Biochemist: A tryptophan on one of the target's loops has a cluster of binder side chains gathered around it. The target is a VCBS repeat-containing protein from Cyanophyceae, and the binder is a helical minibinder of 88 residues.

The target sequence: MSRSAGKWQRLSTDSPSNLPSDSASDLPSGLPSDLPSQFINRGWSHGTNVWRRSLSVAIALCLSSCAETAIEATGVETQNVLAGEPASDVAATTTKATEVELNDALEQPRELHEGPVQVRFRYRQDAEAWGGEVQYTLLYNGQPQLEQTQESTAYGGVSLQDLDADGTAEVIIRTYSGGAHCCTSHIIHRWQGDRFETTDTGFRDGEGGSFRDLDGDGRLEFVAFDNAFLYAFSSYAGSFPPSQIWALQDGQLVDVTRQHPAELRAIANQMREAVLTVQADTNEVNGILAGYVAQMILLGEYEQGWAFMLANYDRTSDWGLEIYKDGQVVYRYPDFPAALEAFLTEQGYLPAGGSAAR

The starting design: MTIDEMKDLIVEFLVAELLNEGKEEAKELVREVLEEFKKVGLNKNEAKLLLIAIAGRFYIKYRKWGGKAEDAEDINEYMREELFVIFK

Computed backbone of the complex, before any changes:
């Protein structure tokens, strides 16, 4: 029961208690968009092939009708619907103008240069392999300084950009992988006077973030989001993670998120608008509200964010209320506000311990 | 249903199978997904692009639901290998 019904109907019947729980099946969608919720929350049966046939039919219908328009040649996860991009393509400056995308055309070595900084690189991918390798040499004033190999699919990139406005370009190696290290990492090499120092963004969802000049000072900020919020209280599509903003300072990425309230406010407004839209059509609002409360904390407006969450959360959702260890539920929060408070504390948005920081 | 919604649906089923039925059932589901991709006419590169996205989302969700990293890595490695078996 516990593991085989972890997200499933038998566990969820113990928690909510107060609601007749078939309201999710009342959605008037044209596609069976509620089928996965029923499958997971109401009636998973071990070994039934009916679910697999339904999935196969859904795949066939989707791809037969949409294949040309939806499968892009890049394949990069650039369509994170709720990660702070969809309401507008923010007009912030990006660094991709000089990026060379990793692909089959790079079997022959290439070179980028800007001032004293040069990178010589090649990309090799066997057609029978999942990923490939970018092999590169960093040069300063024509002298080789560092050789590296990084794993990436064909949808990574190599670029030069002066991130910290010190007049010397940094070398940026963008890698894209699937699987254990999802998905995009930016590796940054900076000349520090006698050698290249290396730092990275770590692996991040989708494109991983972008370099933008948020305040017009000529320094570029790395603008991303907190991956910990993905799937925490909703599906991927229903998750709207809060901002994370980094700056390269003295060769290190420093969290400067709270120093950019205009950007934080713009995203908070998008989150609020998304909540109002979702409430009209679906019950997946809690993933957006989790990000919204975190964003409002970053703005120093916790009380306003919390009050808005309390007024708008889906009281019927069990998503994110259970804590798992080794596939078994070891604790269950009584409701979304309780689970959210604990999650925000664990992620560092709220102070630890018994503080009444709400 | 959009391609993005299809990817998320596949992820949802993979997570459920691995948590509740184990690696062999999850691997069987991977095979069924890949066979359907081939049946509808995707080429190897198109299927690979979808699998890269699926593998990434699958890892994130499986870990959030208490799954062990090693189990998710085994399934993602299987996706990598089986792509070239089915599309060969």
């Amino acid at each position: 029961m516990s593991r085989s019904a972890g997200k499933w109907q038998r566990l969820s019947t113990d928690s909510p208690s107060n609601l007749p729980s078939d309201s999710a099946s009342d959605l008037p969608s044209g596609l069976p968009s509620d089928l996965p919720s029923q499958f997971i929350n109401r009636g998973w049966s071990h070994g039934t092939n009916v679910w697999r046939r339904s999935l196969s039919v859904a795949i066939a219908l989707c791809l037969s009708s949409c294949a040309e328009t939806a499968i892009e040649a890049t394949g990069v996860e650039t369509q994170n619907v709720l990660a702070g991009e969809p309401a507008s393509d923010v007009a912030a400056t990006t660094t991709k103008a000089t990026e060379v995308e990793l692909n089959d055309a790079l079997e022959q070595p290439r070179e980028l240069h800007e001032g004293p900084v040069q990178v010589r690189f090649r990309y090799r991918q066997d057609a029978e392999a999942w990923g490939g390798e970018v092999q590169y040499t960093l040069l300063y004033n024509g002298q080789p300084q560092l050789e590296q190999t990084q794993e990436s699919t064909a949808y990574g990139g190599v670029s030069l950009q002066d991130l910290d406005a010190d007049g010397t370009a940094e070398v940026i190696i963008r890698t894209y992988s699937g699987g254990a290290h999802c998905c995009t990492s930016h590796i940054i090499h900076r000349w520090q006077g006698d050698r290249f120092e290396t730092t990275d963004t770590g692996f991040r969802d989708g494109e991983g973030g972008s370099f933008r000049d948020l305040d017009g000072d000529g320094r570029l900020e790395f603008v991303a989001f907190d991956n910990a919020f993905l799937y925490a209280f909703s599906s991927y599509a229903g998750s709207f993670p809060p901002s994370q903003i980094w700056a390269l300072q003295d060769g290190q990425l420093v969290d400067v998120t709270r120093q950019h309230p205009a950007e934080l406010r713009a995203i908070a407004n998008q989150m609020r608008e998304a909540v109002l839209t979702v409430q009209a059509d679906t019950n997946e609002v809690n993933g957006i509200l989790a990000g919204y409360v975190a964003q409002m904390i970053l703005l120093g407006e916790y009380e306003q964010g919390w009050a808005f969450m309390l007024a708008n959360y889906d009281r019927t959702s069990d998503w994110g209320l259970e804590i798992y260890k080794d596939g078994q539920v070891v604790y269950r929060y009584p409701d979304f506000p309780a689970a959210l408070e604990a999650f925000l504390t664990e992620q560092g948005y709220l102070p630890a311990g018994g503080s009444a920081a709400r | 249903m959009t391609i993005d919604e299809m990817k998320d649906l596949i992820v949802e089923f993979l997570v459920a199978e691995l948590l509740n039925e184990g690696k062999e059932e999850a691997k069987e589901l991977v095979r069924e997904v890949l066979e359907e991709f081939k049946k509808v006419g995707l080429n190897k590169n198109e299927a690979k692009l979808l699998l890269i996205a699926i593998a990434g989302r699958f890892y994130i969700k499986y870990r959030k639901w208490g799954g062990k990293a090693e189990d998710a890595e085994d399934i993602n490695e299987y996706m990598r290998e089986e792509l070239f078996v089915i599309f060969k």

What else makes up the site?

Structural biologist: Besides that tryptophan, W130, the target offers a largely hydrophobic helix bearing L55, I59 and L63, and an aromatic patch around Y231 and Y236. All structures and binding verdicts here are computed predictions, not measurements.

Biochemist: The first step is M6Y. In binder helix 1, M6 rests against target I59, C62 and L63. Does the substitution weaken or strengthen the grip?

Structural biologist: It is predicted to weaken it, so the starting design remains our baseline, the best design so far. The variant has no reliable placement on the target. A rigid tyrosine ring may fit poorly where flexible methionine can adapt.

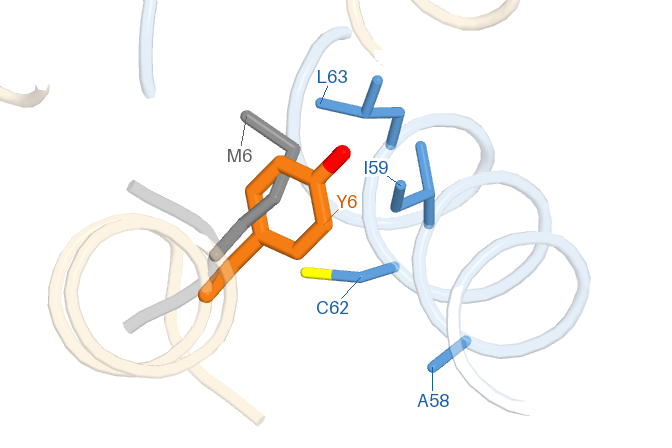
M6Y near target A58, I59, C62 and L63, with the old side chain gray, the new one orange and target residues blue. In every panel, a dashed line is a polar contact in that particular model; the text counts only contacts that most of the models share.

Biochemist: Binder E28, in helix 2, only grazes target R52. Does E28P make a better binder?

Structural biologist: No, a far worse one by prediction, and we leave it behind. Its contacts are uncertain, but losing such a light touch hardly explains the drop. Proline lacks the backbone NH that a helix needs, so it probably distorts helix 2.

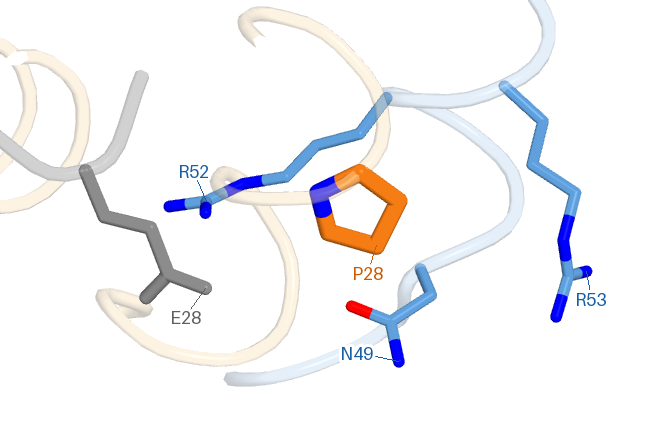
E28P laid onto the earlier design's pose, with target N49, R52 and R53.

Biochemist: I'm deciding whether to order F37R. Binder F37, also in helix 2, lies against target I59 and L63. Does the variant bind better or worse than the baseline?

Structural biologist: Worse; predicted binding drops, so F37 stays. No dependable bound arrangement emerges. Arginine would put a charge against two aliphatic side chains, which likely offer nothing in exchange for the water it sheds.

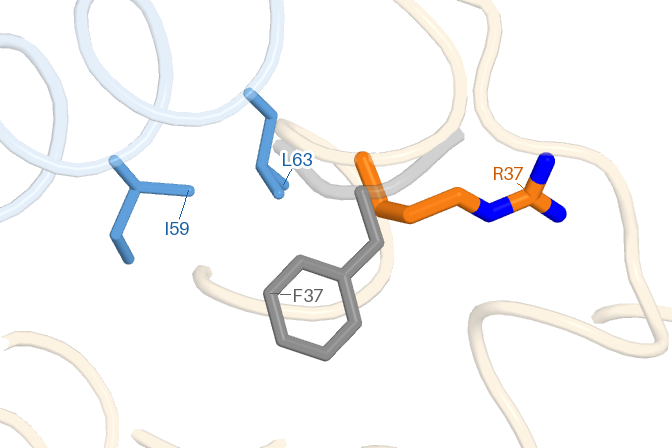
F37R superimposed on the earlier design's pose, with target I59 and L63.

Biochemist: In binder helix 3, R57 forms a salt bridge with target E77 and leans on Y231 and Y236. How does R57D fare against the baseline?

Structural biologist: It fares worse in the prediction and is dropped. Its position on the target is unresolved. Aspartate is probably too short to cover the tyrosines, and its reversed charge could repel E77.

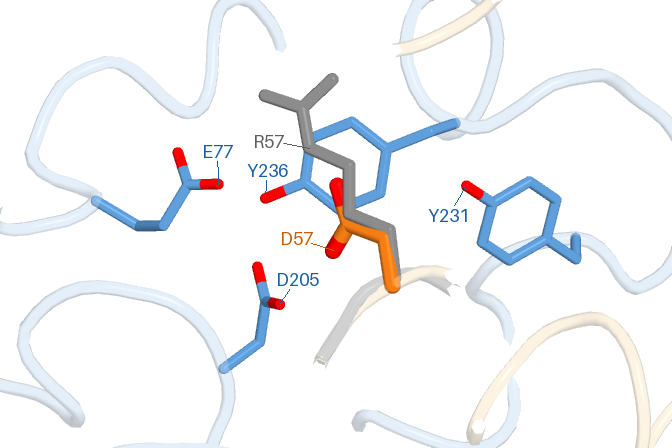
R57D overlaid on the earlier design's pose, with target E77, D205, Y231 and Y236.

Biochemist: Binder D8, in helix 1, hydrogen-bonds to target Y231. Does D8S cost us anything?

Structural biologist: Yes, some predicted binding is lost, so we keep D8. I can't assign the serine's contacts with confidence. It can form hydrogen bonds too, but may lack the reach and charge that suit this spot.

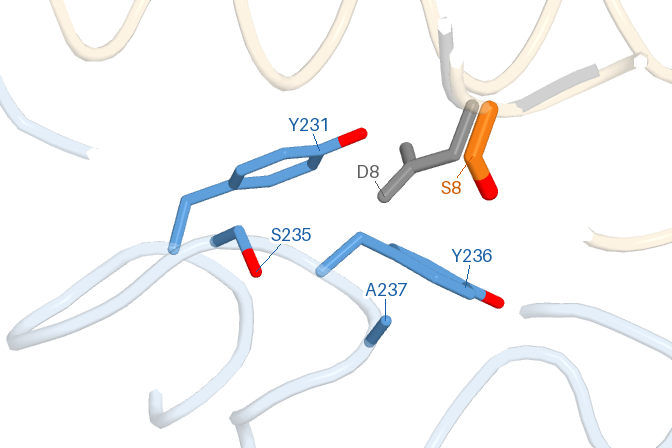
D8S with target Y231, S235, Y236 and A237.

Biochemist: Its neighbour L9 touches target L55. Does L9P tighten or loosen the binder's hold?

Structural biologist: It loosens the modelled hold, and the baseline stands. There is no trustworthy complex to inspect, but proline could both disrupt helix 1 and remove a hydrophobic contact between leucines.

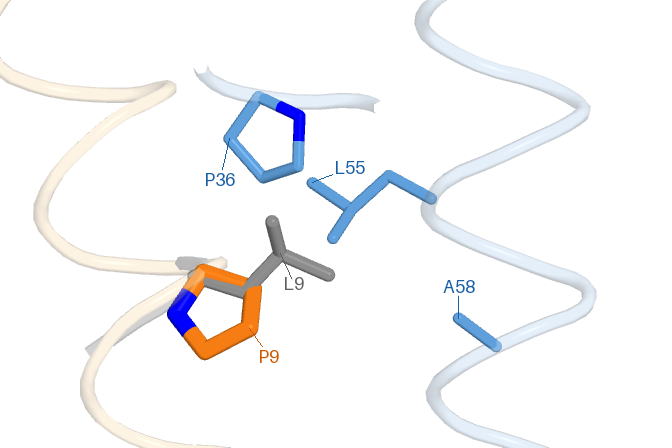
L9P laid onto the earlier design's pose, with target P36, L55 and A58.

Biochemist: Back to binder R57, with its contacts to target E77, Y231 and Y236. Does R57Y make a better binder?

Structural biologist: No, a worse one is predicted, and it isn't kept. The variant settles into no clear binding position. A ring could in principle meet the tyrosines, but it presumably can't replace arginine's positive charge or flexibility.

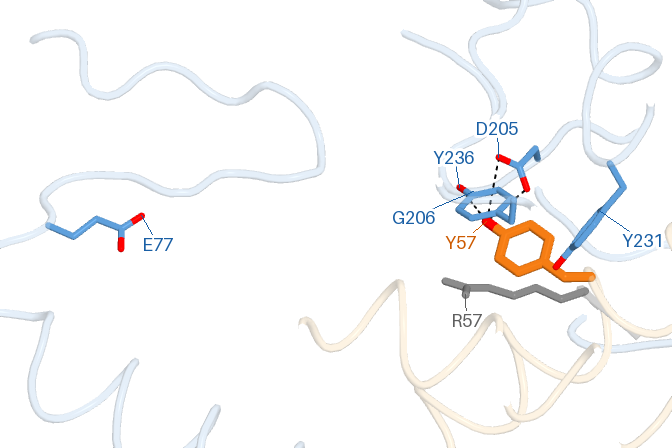
R57Y with target E77, D205, G206, Y231 and Y236.

Biochemist: What about ordering R57I, which replaces the same arginine? Does it bind better or worse than the baseline?

Structural biologist: Worse; expected binding falls, again without a credible placement, and R57 stays. Acidic, aromatic and aliphatic replacements all lose, which suggests that this position favors a long, positively charged side chain.

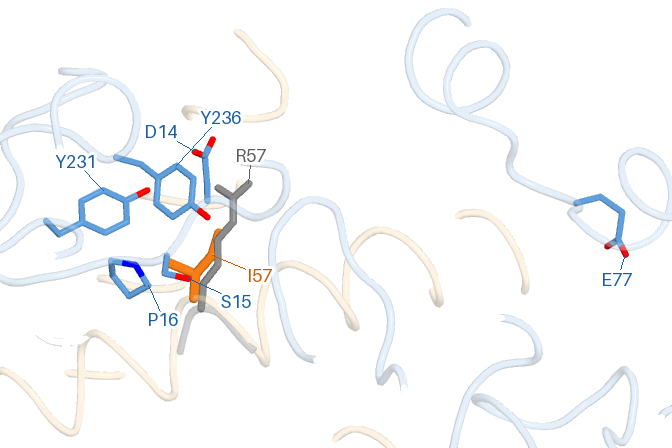
R57I with target residues including E77, Y231 and Y236.

Biochemist: Binder W65, at the end of helix 3, sits against target W319 and Y324. How does W65R compare with the baseline?

Structural biologist: It fares better in the prediction and becomes the new baseline. R65 gives up W319 but stays against Y324 and adds a hydrogen bond to it. Arginine plausibly suits this spot because its stem can lie along a ring while its tip donates hydrogen bonds.

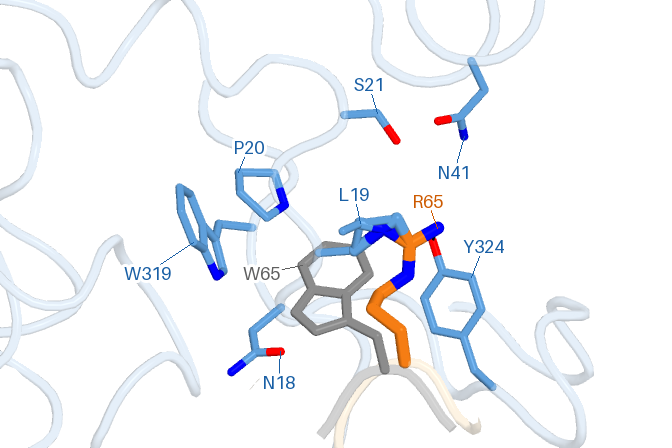
W65R with target residues including W319 and Y324.

Biochemist: On that baseline, binder K61 in helix 3 contacts target Y231. Does K61L cost any binding?

Structural biologist: No, it brings a large predicted gain, and we carry it forward. L61 still meets Y231, and leucine probably suits the ring better than a charged lysine. The binder also shifts: its K44 gains a salt bridge with target E128, while its E28 loses contact with target R52. The benefit may therefore not be entirely local.

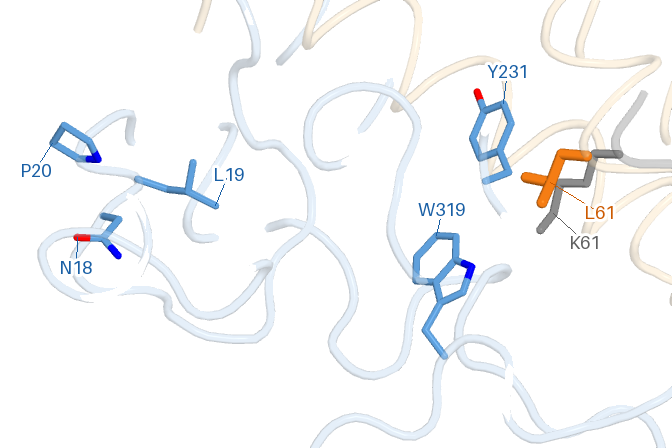
K61L with target N18, L19, P20, Y231 and W319.

Biochemist: Binder A55, also in helix 3, just brushes target G179. Does A55Q weaken or strengthen the grip?

Structural biologist: It strengthens the predicted grip and joins the baseline. Q55 reaches target W130 and G179 and hydrogen-bonds to the G179 backbone. Glycine leaves its backbone accessible, so a longer polar side chain likely fills space and finds a partner that alanine cannot. The binder shifts again: its E32 comes against target R52, its Y59 leaves G179, and its G66 loses a backbone hydrogen bond with target D326.

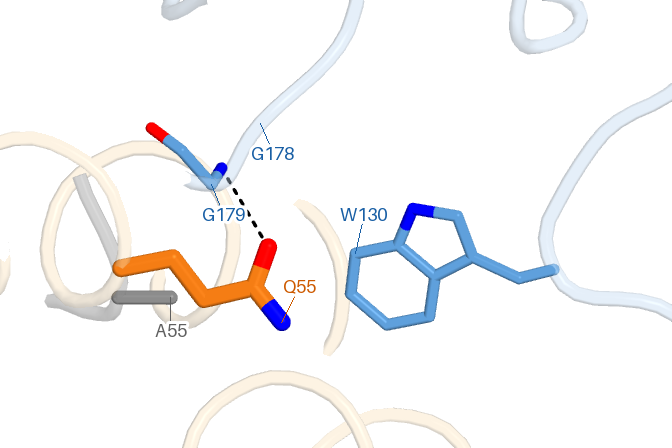
A55Q with target W130, G178 and G179.

Biochemist: In binder helix 4, F84 lies across target E128, A129 and W130. Does F84H make a better binder?

Structural biologist: No, predicted binding is about the same, so the baseline keeps F84. H84 retains E128 and A129 and hydrogen-bonds to the E128 backbone, but loses W130. Elsewhere, binder D8 loses its packing and hydrogen bond with target Y236. The gains and losses may roughly cancel.

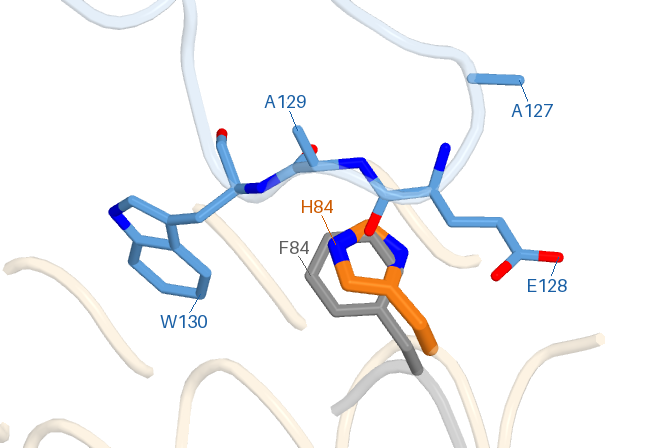
F84H with target A127, E128, A129 and W130.

Biochemist: Binder M6 still nestles among target I59, C62 and L63. If I order M6R, should I expect better or worse binding than the baseline?

Structural biologist: Far worse; predicted binding drops sharply, and M6 stays. The arginine's contacts can't be placed reliably, but burying a charge there is probably costly. Since tyrosine also loses, the position seems to need a flexible, nonpolar side chain.

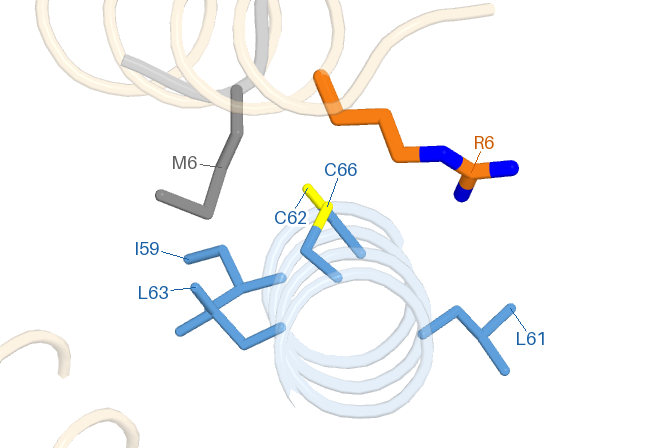
M6R overlaid on the earlier design's pose, with target I59, L61, C62, L63 and C66.

Biochemist: Which design ranks highest overall?

Structural biologist: W65R+K61L+A55Q, which has a confidently modelled interface and is predicted to bind far better than the start.

Its sequence: MTIDEMKDLIVEFLVAELLNEGKEEAKELVREVLEEFKKVGLNKNEAKLLLIAIQGRFYILYRKRGGKAEDAEDINEYMREELFVIFK

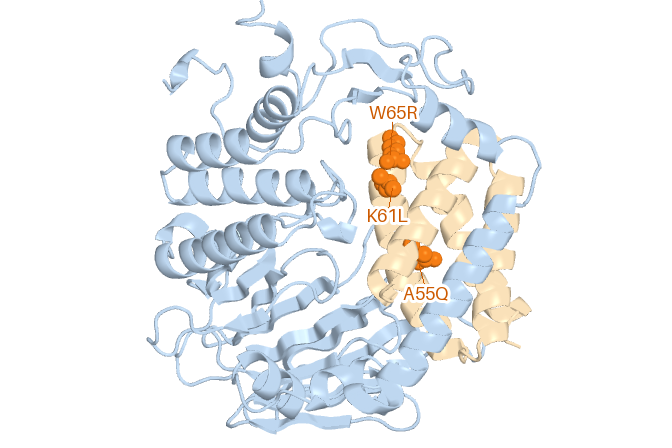
The whole final complex, with the target pale blue, the binder pale orange and the side chains changed by W65R+K61L+A55Q as orange spheres.

Biochemist: So what does this target want from a binder?

Structural biologist: Along the target helix carrying L55, I59 and L63, the predictions favor nonpolar side chains such as binder M6, L9 and F37. Nearby, binder E17, E28 and E32 form salt bridges with target R52 in the final model.

Around target Y231 and Y236, they favor a hydrogen-bonding aspartate at binder position 8, leucine at 61 and arginine at 57. R57 keeps both tyrosines in the final model but no longer pairs with target E77, so its reach may matter as much as its charge. Arginine also outranks tryptophan at binder position 65, although its hydrogen bond to target Y324 is absent from the final interface.

At target W130, the favored design supplies a cradle of binder K48, L51, I52, R80, L83 and F84, with Q55 spanning the tryptophan and the target's G179 backbone. Most of that cradle goes unvaried in these steps, though histidine does about as well at 84.

The predictions argue against proline within the binder's helices, arginine on the hydrophobic face at 6 or 37, tyrosine at 6, serine at 8, and trading R57 for an acidic, aromatic or branched side chain.